# Designing a nanobody against a PrtN family pyocin activator

The site on this target, a pyocin activator PrtN family protein from Roseobacteraceae, posed a problem of mixed chemistry. Phenylalanines and aliphatic side chains lay among acidic and basic ones, spread over helices and a loop, so a binder had to cover greasy surface while accommodating the charges beside it. All structures and binding outcomes here were predicted computationally, and none was measured in an assay.

The target sequence: MQTIFMLMGRYDARVMVPLEAVRQDFFPELSLNLLKTKTDSGEIPLVVTRLGSSQKSGRMVHVKDLADFLDEQVKKARTEARRKAA

The starting nanobody: EVQLVESGGGLVQAGGFLRLSCELRGSTSDIYAMAWFRQAPGKEREFVAGMLGRTAYAEFVKGRFTISRDNAKSTVYLQMSSLKPEDTAIYFCARINVPLLTTEPELYPYWGRGTQVTVSS

Folding the sequences together gives this model.
């Protein structure tokens, strides 16, 4: 029912997942570099965390933040679908 | 705006095959999911198959249908095999411009006009 529970099943109950895993599942048309750019700029309002201080540190997504992002996308979709039906 | 155009429907005998096509026309986002739905007379639209990074299928498909895409042609396909009379319906292509695949037809803002599939006994 809730998004967080579905994500826990998908990601084997991990709390943090690599951005590339999120890309493969939800943004397959974007390159990883483009996804980094769009999340860094806020164009895609998905919270991304770096582990460590270097530019080469892996980018990770907290599963709770991913669930929140997806729930907001559902709200956007309902609004758009309602508008198109009117 | 986005326009979805289905083709490939027709009359086929039970056990036969069809390939449905859904061509996307107009400007598009790189962030989207696509799905096929069907609607038999007197019934609600029901999810058949969809794709976002992974594919998903309704239980009644039981391995008989395969969704795929050709990005060069901006086209999504539904390959249908082992067709049954129960598969008779209008098949619709649907698109949602968020990164979420859903079986709820009310969440899809973009629909094609549908293509009729008729499976005779």
């Amino acid at each position: 029912m809730q998004t967080i529970f579905m994500l826990m099943g998908r990601y084997d109950a991990r709390v943090m997942v690599p951005l590339e895993a999120v890309r493969q599942d939800f943004f397959p048309e974007l390159s990883l570099n483009l996804l980094k750019t769009k999340t860094d700029s806020g164009e895609i309002p998905l919270v991304v965390t770096r582990l460590g201080s270097s530019q080469k540190s892996g980018r990770m997504v907290h599963v709770k933040d991913l669930a929140d992002f997806l729930d907001e996308q559902v709200k956007k979709a309902r609004t758009e679908a309602r508008r198109k039906a009117a | 705006e986005v326009q979805l155009v289905e083709s490939g429907g027709g009359l086929v005998q039970a056990g036969g095959f069809l390939r449905l096509s859904c061509e996307l026309r107009g400007s598009t986002s790189d962030i989207y999911a696509m799905a096929w739905f069907r609607q038999a007379p007197g019934k609600e639209r029901e999810f058949v198959a969809g794709m976002l990074g992974r594919t998903a299928y309704a239980e009644f498909v039981k391995g008989r249908f395969t969704i795929s895409r050709d990005n060069a042609k901006s086209t999504v396909y539904l390959q249908m095999s082992s067709l049954k009379p129960e598969d008779t319906a209008i098949y619709f292509c649907a698109r949602i411009n968020v990164p979420l695949l859903t079986t709820e037809p009310e969440l899809y803002p973009y629909w094609g006009r549908g293509t009729q599939v008729t499976v005779s006994s």

Residues are numbered sequentially along each chain, without an antibody numbering scheme. Swapped residues always belong to the binder, and target residues are identified as such.

Initially, CDR1 lay against the target loop spanning Phe27 to Leu30, CDR2 met the target's Asp25 and Phe26, and CDR3 ran along the target helix from Phe69 to Lys84. Each trial was built on and compared with the best design so far, called the reference.

## Trial 1: glutamate in place of Gly53

Gly53 in CDR2 made a backbone-to-backbone hydrogen bond with the target's Asp25. The variant ranked far worse and was dropped. It could not be placed on the target with confidence, so the cause is an inference: glutamate may have crowded a close backbone approach while bringing negative charge toward an aspartate.

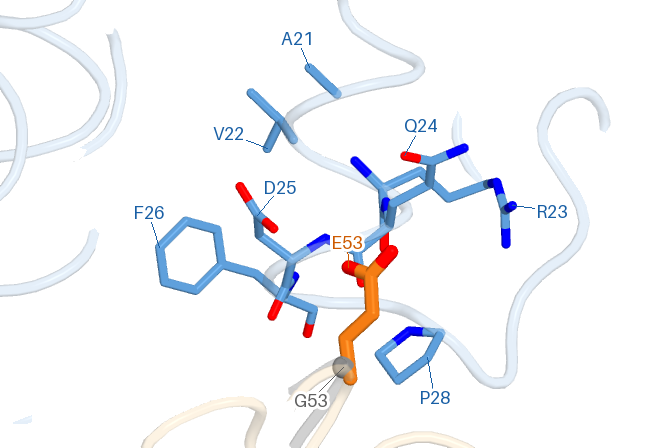
Glutamate in place of Gly53, laid onto the earlier pose near target Gln24, Asp25 and Phe26, with the old residue gray, the new one orange and target residues blue. Dashes in these pictures mark polar contacts in a single prediction; only those that persist from model to model count as bonds in the text.

## Trial 2: leucine in place of Arg54

Arg54 in CDR2 formed a salt bridge with the target's Asp25 but also sat near the like-charged target Arg10. The calculation favored the swap, and it became the reference. Leu54 packed against target Arg10, Asp25 and Phe26 and made a backbone hydrogen bond to that aspartate. Relief of repulsion and better nonpolar contact probably outweighed the lost salt bridge.

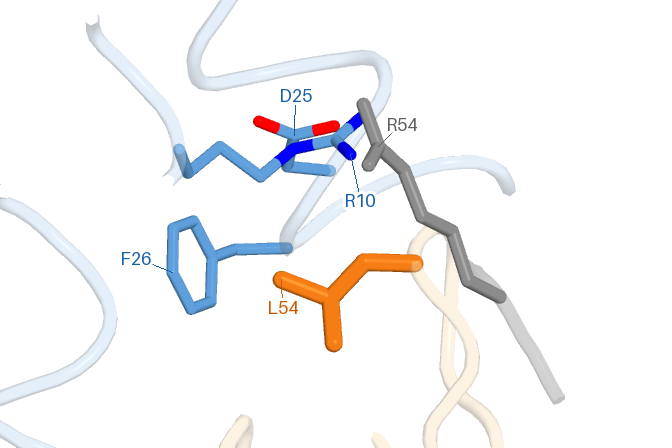
Leucine in place of Arg54, beside target Arg10, Asp25 and Phe26.

## Trial 3: glycine in place of Asp30

Asp30 in CDR1 lay close to another acid, the target's Glu29. Glycine ranked worse and was not kept. It only grazed that glutamate, and the binder's Tyr32 lost its hydrogen bond to it. The charge conflict was gone, but glycine may have loosened the loop in this setting.

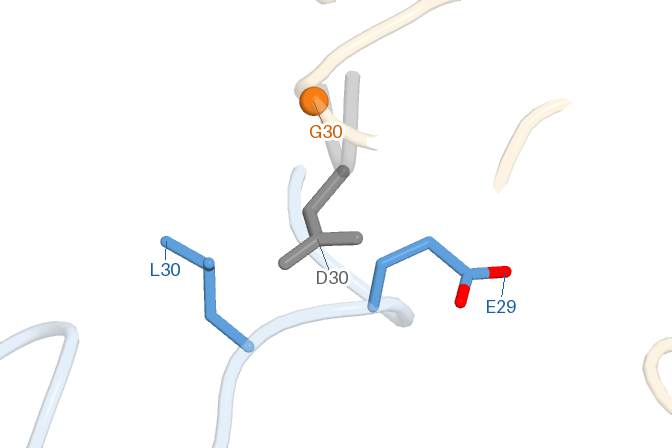
Glycine in place of Asp30, near target Glu29 and Leu30.

## Trial 4: isoleucine in place of Leu100, valine in place of Pro109

In CDR3, Leu100 rested on the target's Val74, while Pro109 by now only brushed target Lys84. The pair ranked better, and both swaps entered the reference. Ile100 kept the same partner, Val109 packed against the lysine, and the binder's Val98 regained contact with target Gln73. A closer fit along the helix is plausible, though neither swap was tested alone.

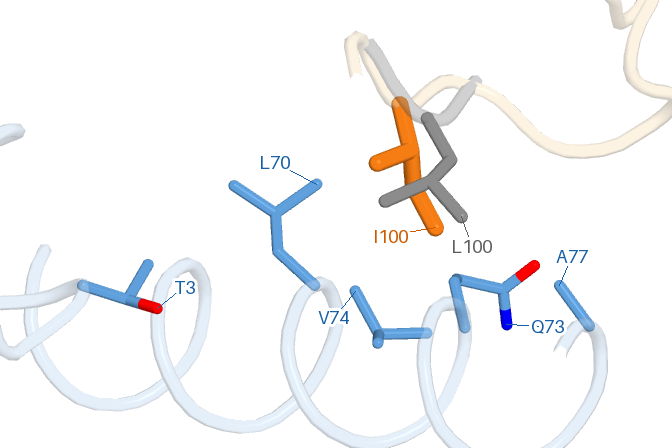
Isoleucine in place of Leu100, with target Leu70, Gln73, Val74 and Ala77.

## Trial 5: tyrosine in place of Asp30, histidine in place of Tyr32

Asp30 touched the target's Glu29 and Leu30, and Tyr32 both packed against and hydrogen-bonded to that glutamate. This combination was strongly disfavored and was discarded. Tyr30 reached target Leu30 and Glu43, but His32 hardly met Glu29. The shorter histidine probably could not replace the tyrosine's hydrogen bond, although the added bulk at position 30 may share the blame.

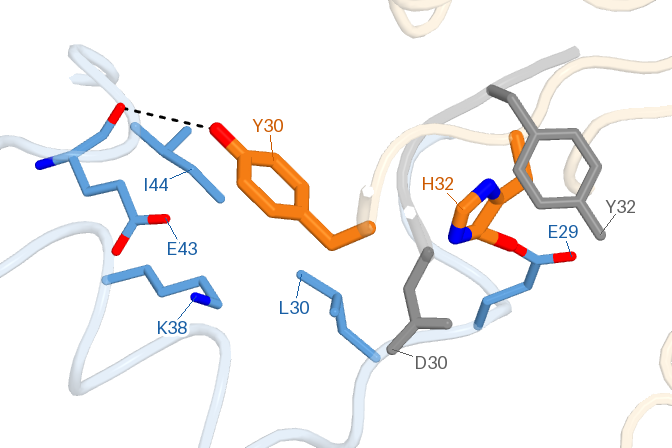
Tyrosine in place of Asp30 and histidine in place of Tyr32, near target Glu29, Leu30 and Glu43.

## Trial 6: histidine in place of Pro99, aspartate in place of Val109

Pro99 nestled among the target's Phe26, Phe27, Phe69 and Gln73, and Val109 lay against target Lys84. The variant ranked far worse, leaving the reference unchanged. Of the proline's partners, His99 retained only Phe27, and Asp109 formed no salt bridge with the lysine. A larger, polar ring probably suited the aromatic cluster poorly, but the two effects were not separated.

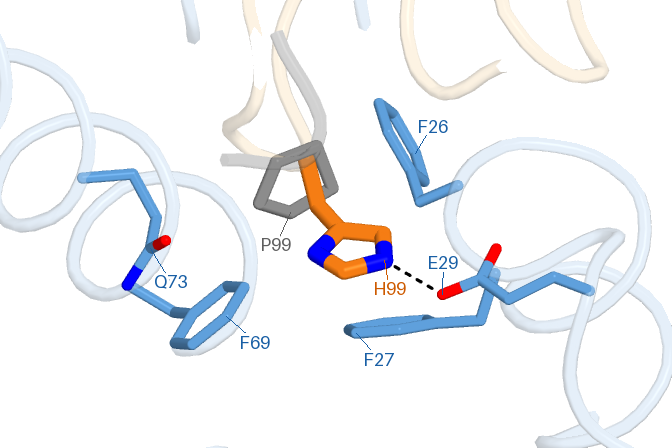
Histidine in place of Pro99, with target Phe26, Phe27, Phe69 and Gln73.

## Trial 7: phenylalanine in place of Tyr32

Tyr32 was hydrogen-bonded to the target's Glu29, and this swap removed only its hydroxyl. The calculation disfavored it, so tyrosine stayed. Phe32 scarcely touched the glutamate, suggesting that the hydroxyl held the ring against this part of the target loop.

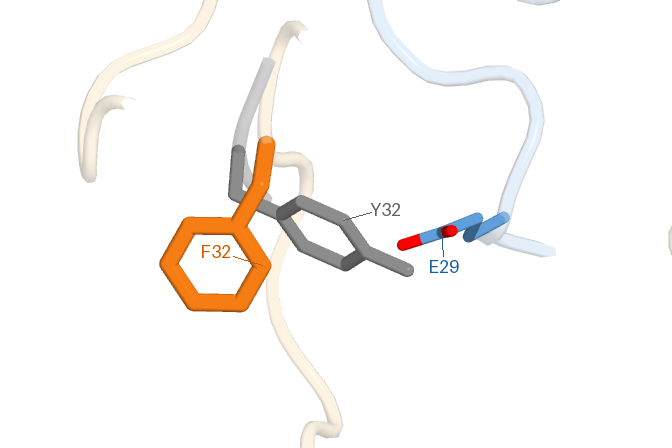
Phenylalanine in place of Tyr32, beside target Glu29.

## Trial 8: isoleucine in place of Leu52

Leu52 in CDR2 packed against the target's Asp25 and Phe26. Isoleucine ranked better and joined the reference. It kept the phenylalanine contact and left the aspartate. Branching nearer the backbone may have steadied the loop, but the contacts alone did not explain the gain.

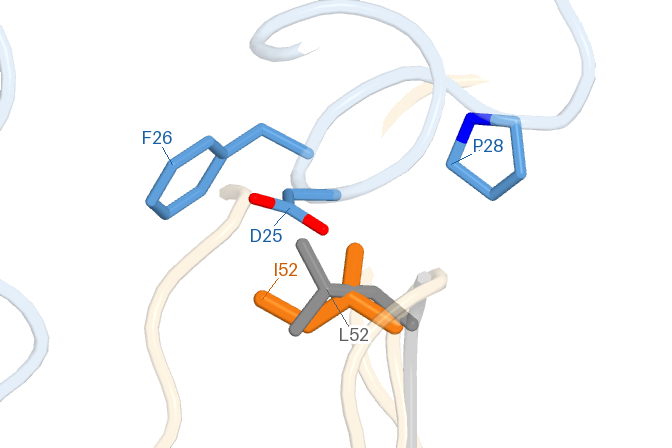
Isoleucine in place of Leu52, with target Asp25, Phe26 and Pro28.

## Trial 9: methionine in place of Asp30

In this reference, Asp30 leaned on the target's Leu30. The ranking was essentially unchanged, and the swap was not adopted. Met30 spread across target Glu29, Leu30 and Leu34, so broader contact here brought no predicted benefit.

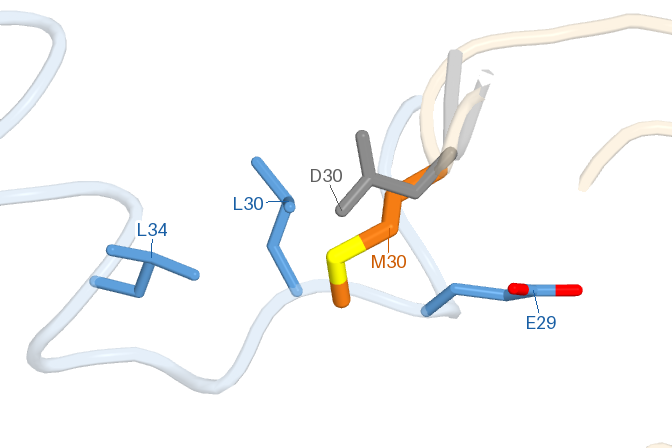
Methionine in place of Asp30, against target Glu29, Leu30 and Leu34.

## Trial 10: valine in place of Met34

The binder's Met34 had no lasting contact with the target. The variant ranked about level with the reference, which stood. Val34 also stayed clear of the target, consistent with the small effect, though the binder's Ile31 regained contact with target Leu30.

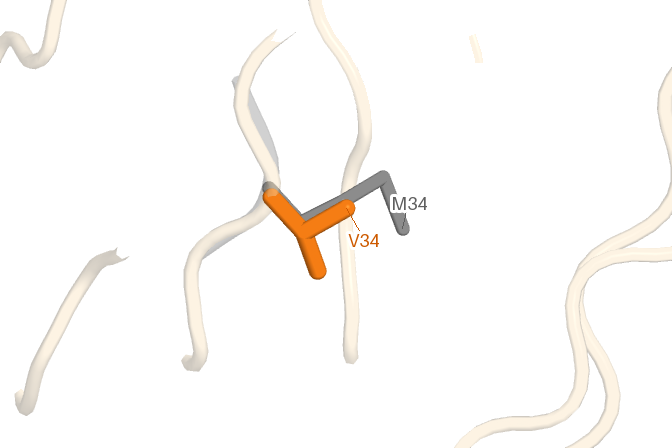
Valine in place of Met34, with no target residue near enough to draw.

## Trial 11: tyrosine in place of Ile31

Ile31 in CDR1 packed against the target's Phe27 and Ile44. Tyrosine ranked worse and was set aside. It kept both partners, and the binder's Asp30 gained a salt bridge to target Lys38 while approaching the like-charged target Glu43. The larger ring may have shifted the loop, but the contacts gave no clear cause.

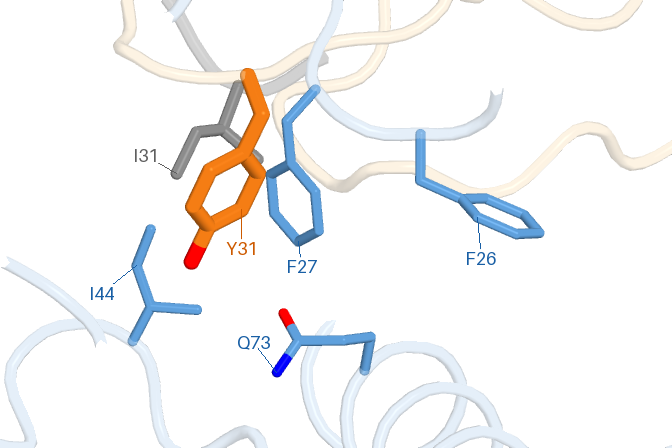
Tyrosine in place of Ile31, with target Phe27 and Ile44.

## Trial 12: serine in place of Thr103

Thr103 in CDR3 made no consistent target contact. The calculation was indifferent, and threonine remained. Ser103 merely skimmed the target's Gln2, so the missing methyl group probably mattered little.

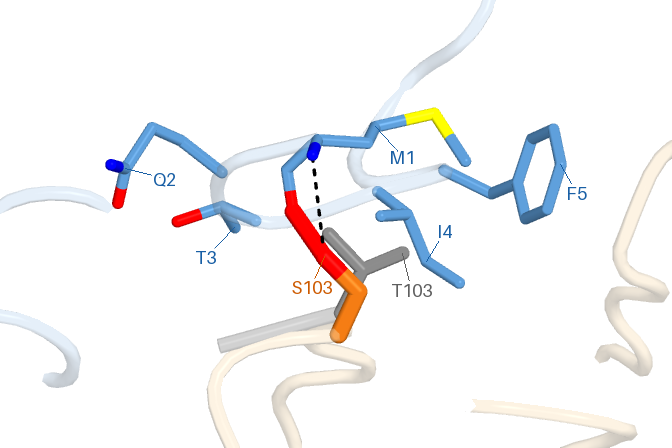
Serine in place of Thr103, near target Gln2 and its neighbors.

## Trial 13: methionine in place of Asp30, phenylalanine in place of Tyr32

Asp30 touched the target's Leu30, while Tyr32 held target Glu29. Together the swaps ranked far worse and were rejected. Met30 moved to target Ile44, Phe32 lost steady contact, and the binder's Ile31 left target Phe27 and Ile44. Since methionine alone had been neutral, the missing hydroxyl was the likelier cause, perhaps compounded by the loss of aspartate.

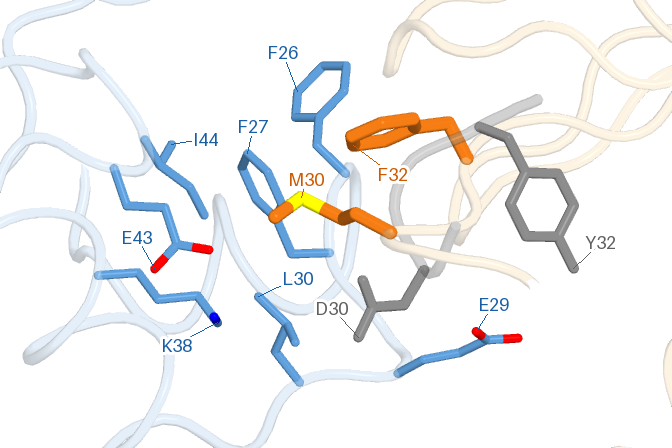
Methionine in place of Asp30 and phenylalanine in place of Tyr32, near target Phe27, Glu29, Leu30 and Ile44.

## Trial 14: alanine in place of Asn97, arginine in place of Leu101

In CDR3, Asn97 hydrogen-bonded to the target's Glu80, and Leu101 had no regular partner. The pair was heavily disfavored and went no further. No reliable binding pose emerged. Losing the hydrogen bond or introducing a long, charged side chain could each have unsettled the loop.

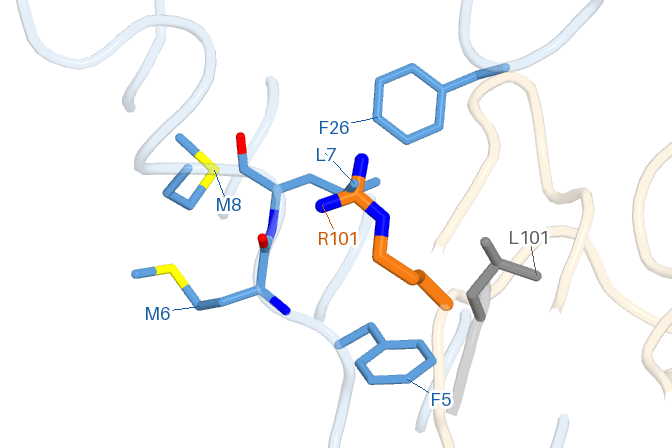
Arginine in place of Leu101, laid onto the earlier pose near target Phe5, Met6, Leu7 and Phe26.

## Trial 15: isoleucine in place of Leu54, proline in place of Val109

Leu54 covered the target's Arg10, Asp25 and Phe26, and Val109 touched target Glu80 and Lys84. The result was a near tie, so the reference stayed. Ile54 preserved the leucine's contacts, including the backbone hydrogen bond, while Pro109 barely reached the lysine. Either aliphatic isomer seemed acceptable at position 54, unless opposing effects canceled.

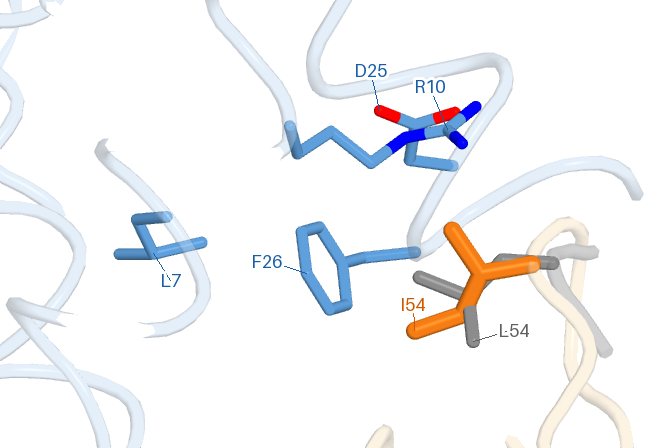
Isoleucine in place of Leu54, with target Arg10, Asp25 and Phe26.

## Trial 16: valine in place of Met34, leucine in place of Val98

Met34 lay away from the target, and Val98 packed against target Gln73. This pair ranked better and became the reference. Val34 still made no steady contact, while Leu98 and the binder's Leu107 both settled on target Ala77. Because Val34 alone had been neutral, the gain probably involved leucine covering that small hydrophobic side chain, perhaps only in combination with Val34.

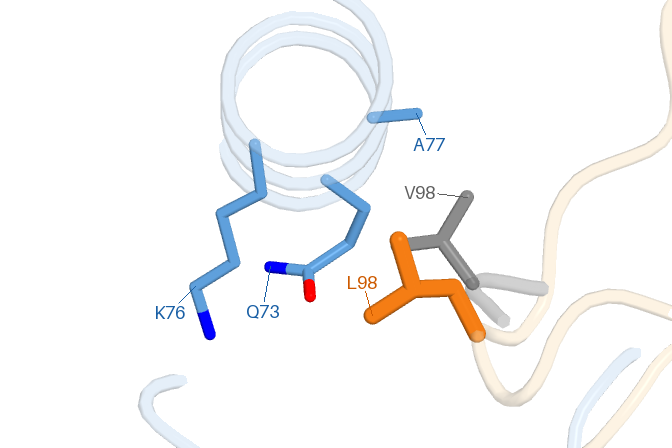
Leucine in place of Val98, with target Gln73, Lys76 and Ala77.

## Trial 17: glycine in place of Asp30, valine in place of Leu98

Asp30 lay against the target's Leu30, and Leu98 against target Ala77. The ranking hardly moved, and neither swap was kept. The Gly30 backbone hydrogen-bonded to target Glu29, Val98 touched target Gln73 and Ala77, and the binder's Asn97 regained its bond to target Glu80. These contacts may have compensated for the losses, suggesting that preferences at both positions depended on context.

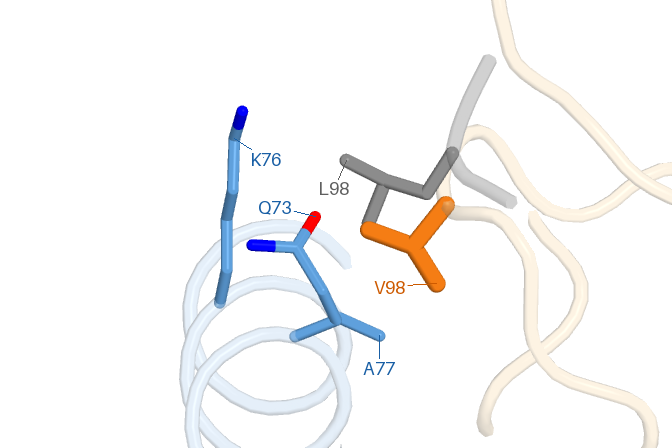
Valine in place of Leu98, with target Gln73, Lys76 and Ala77.

## Trial 18: methionine in place of Asp30, serine in place of Ala56

Asp30 again started on the target's Leu30, while Ala56 in CDR2 had no steady target contact. The variant ranked far worse and was dropped. Met30 touched target Glu29, Leu30 and Leu34, just as in its neutral trial, and Ser56 remained off the interface. The contacts did not explain the fall, which may have come from serine or from the changed background.

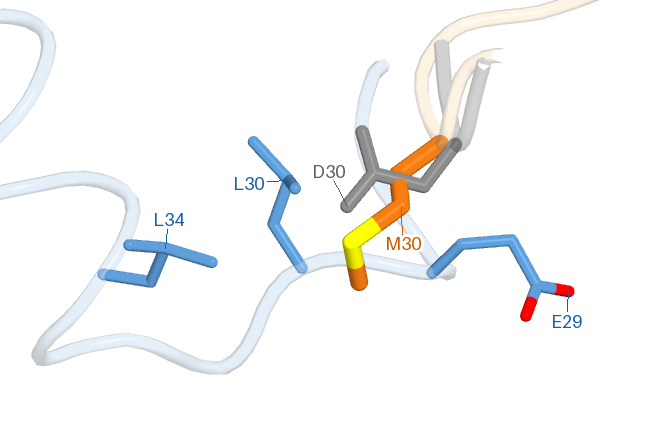
Methionine in place of Asp30, beside target Glu29, Leu30 and Leu34.

## Trial 19: arginine in place of Leu54, aspartate in place of Glu106

Leu54 packed against the target's Asp25 and Phe26 and bonded to the aspartate's backbone, whereas Glu106 only grazed target Ala81. The calculation strongly disfavored the pair, and the reference held. The model found no trustworthy pose. Restored positive charge near target Arg10 would fit the earlier result at position 54, though Asp106 may also have contributed.

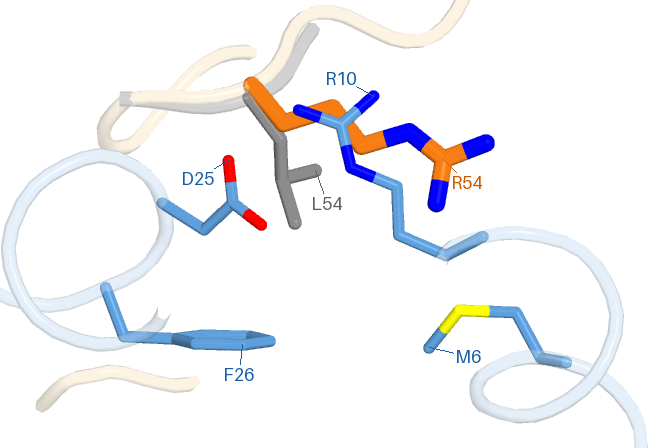
Arginine in place of Leu54, laid onto the earlier pose near target Arg10, Asp25 and Phe26.

## The best design

The design from trial 16 was best overall. It carried Val34, Ile52, Leu54, Leu98, Ile100 and Val109, ranked far better than the start, and had a confidently predicted interface.

Its sequence: EVQLVESGGGLVQAGGFLRLSCELRGSTSDIYAVAWFRQAPGKEREFVAGMIGLTAYAEFVKGRFTISRDNAKSTVYLQMSSLKPEDTAIYFCARINLPILTTEPELYVYWGRGTQVTVSS

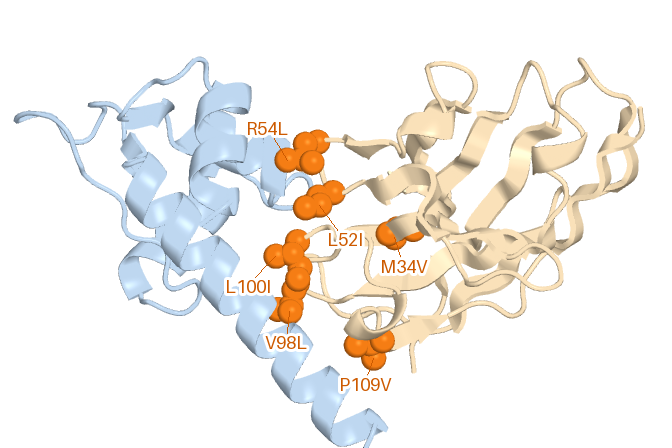
The final complex, with the target pale blue, the binder pale orange and side chains that differ from the start as orange spheres.

## What this target wants

The predictions favored compact nonpolar side chains around the target's phenylalanines: Ile31 on Phe27 and Ile44, Ile52 on Phe26, leucine or isoleucine at binder position 54 beside Phe26, and Pro99 among Phe26, Phe27 and Phe69. Along the target helix, they favored aliphatic cover, with the binder's Leu98 and Leu107 on Ala77 and Ile100 on Val74, although the evidence there came from paired swaps and Leu107 was never varied.

The preferred polar contacts were specific: the backbones of binder Gly53 and Leu54 bonded to target Asp25, and the binder's Tyr32 hydroxyl to target Glu29. Salt bridges from binder Arg69 to target Glu29 and binder Glu104 to target Arg78 appeared in both the starting and final models but went untested.

On the binder, the predictions argued against glutamate at position 53, arginine at 54, tyrosine at 31 and loss of the hydroxyl at 32. Histidine at 99 and the Ala97 and Arg101 pair also looked risky, on less direct evidence. No replacement for Asp30 improved the ranking, even when it touched more of the target.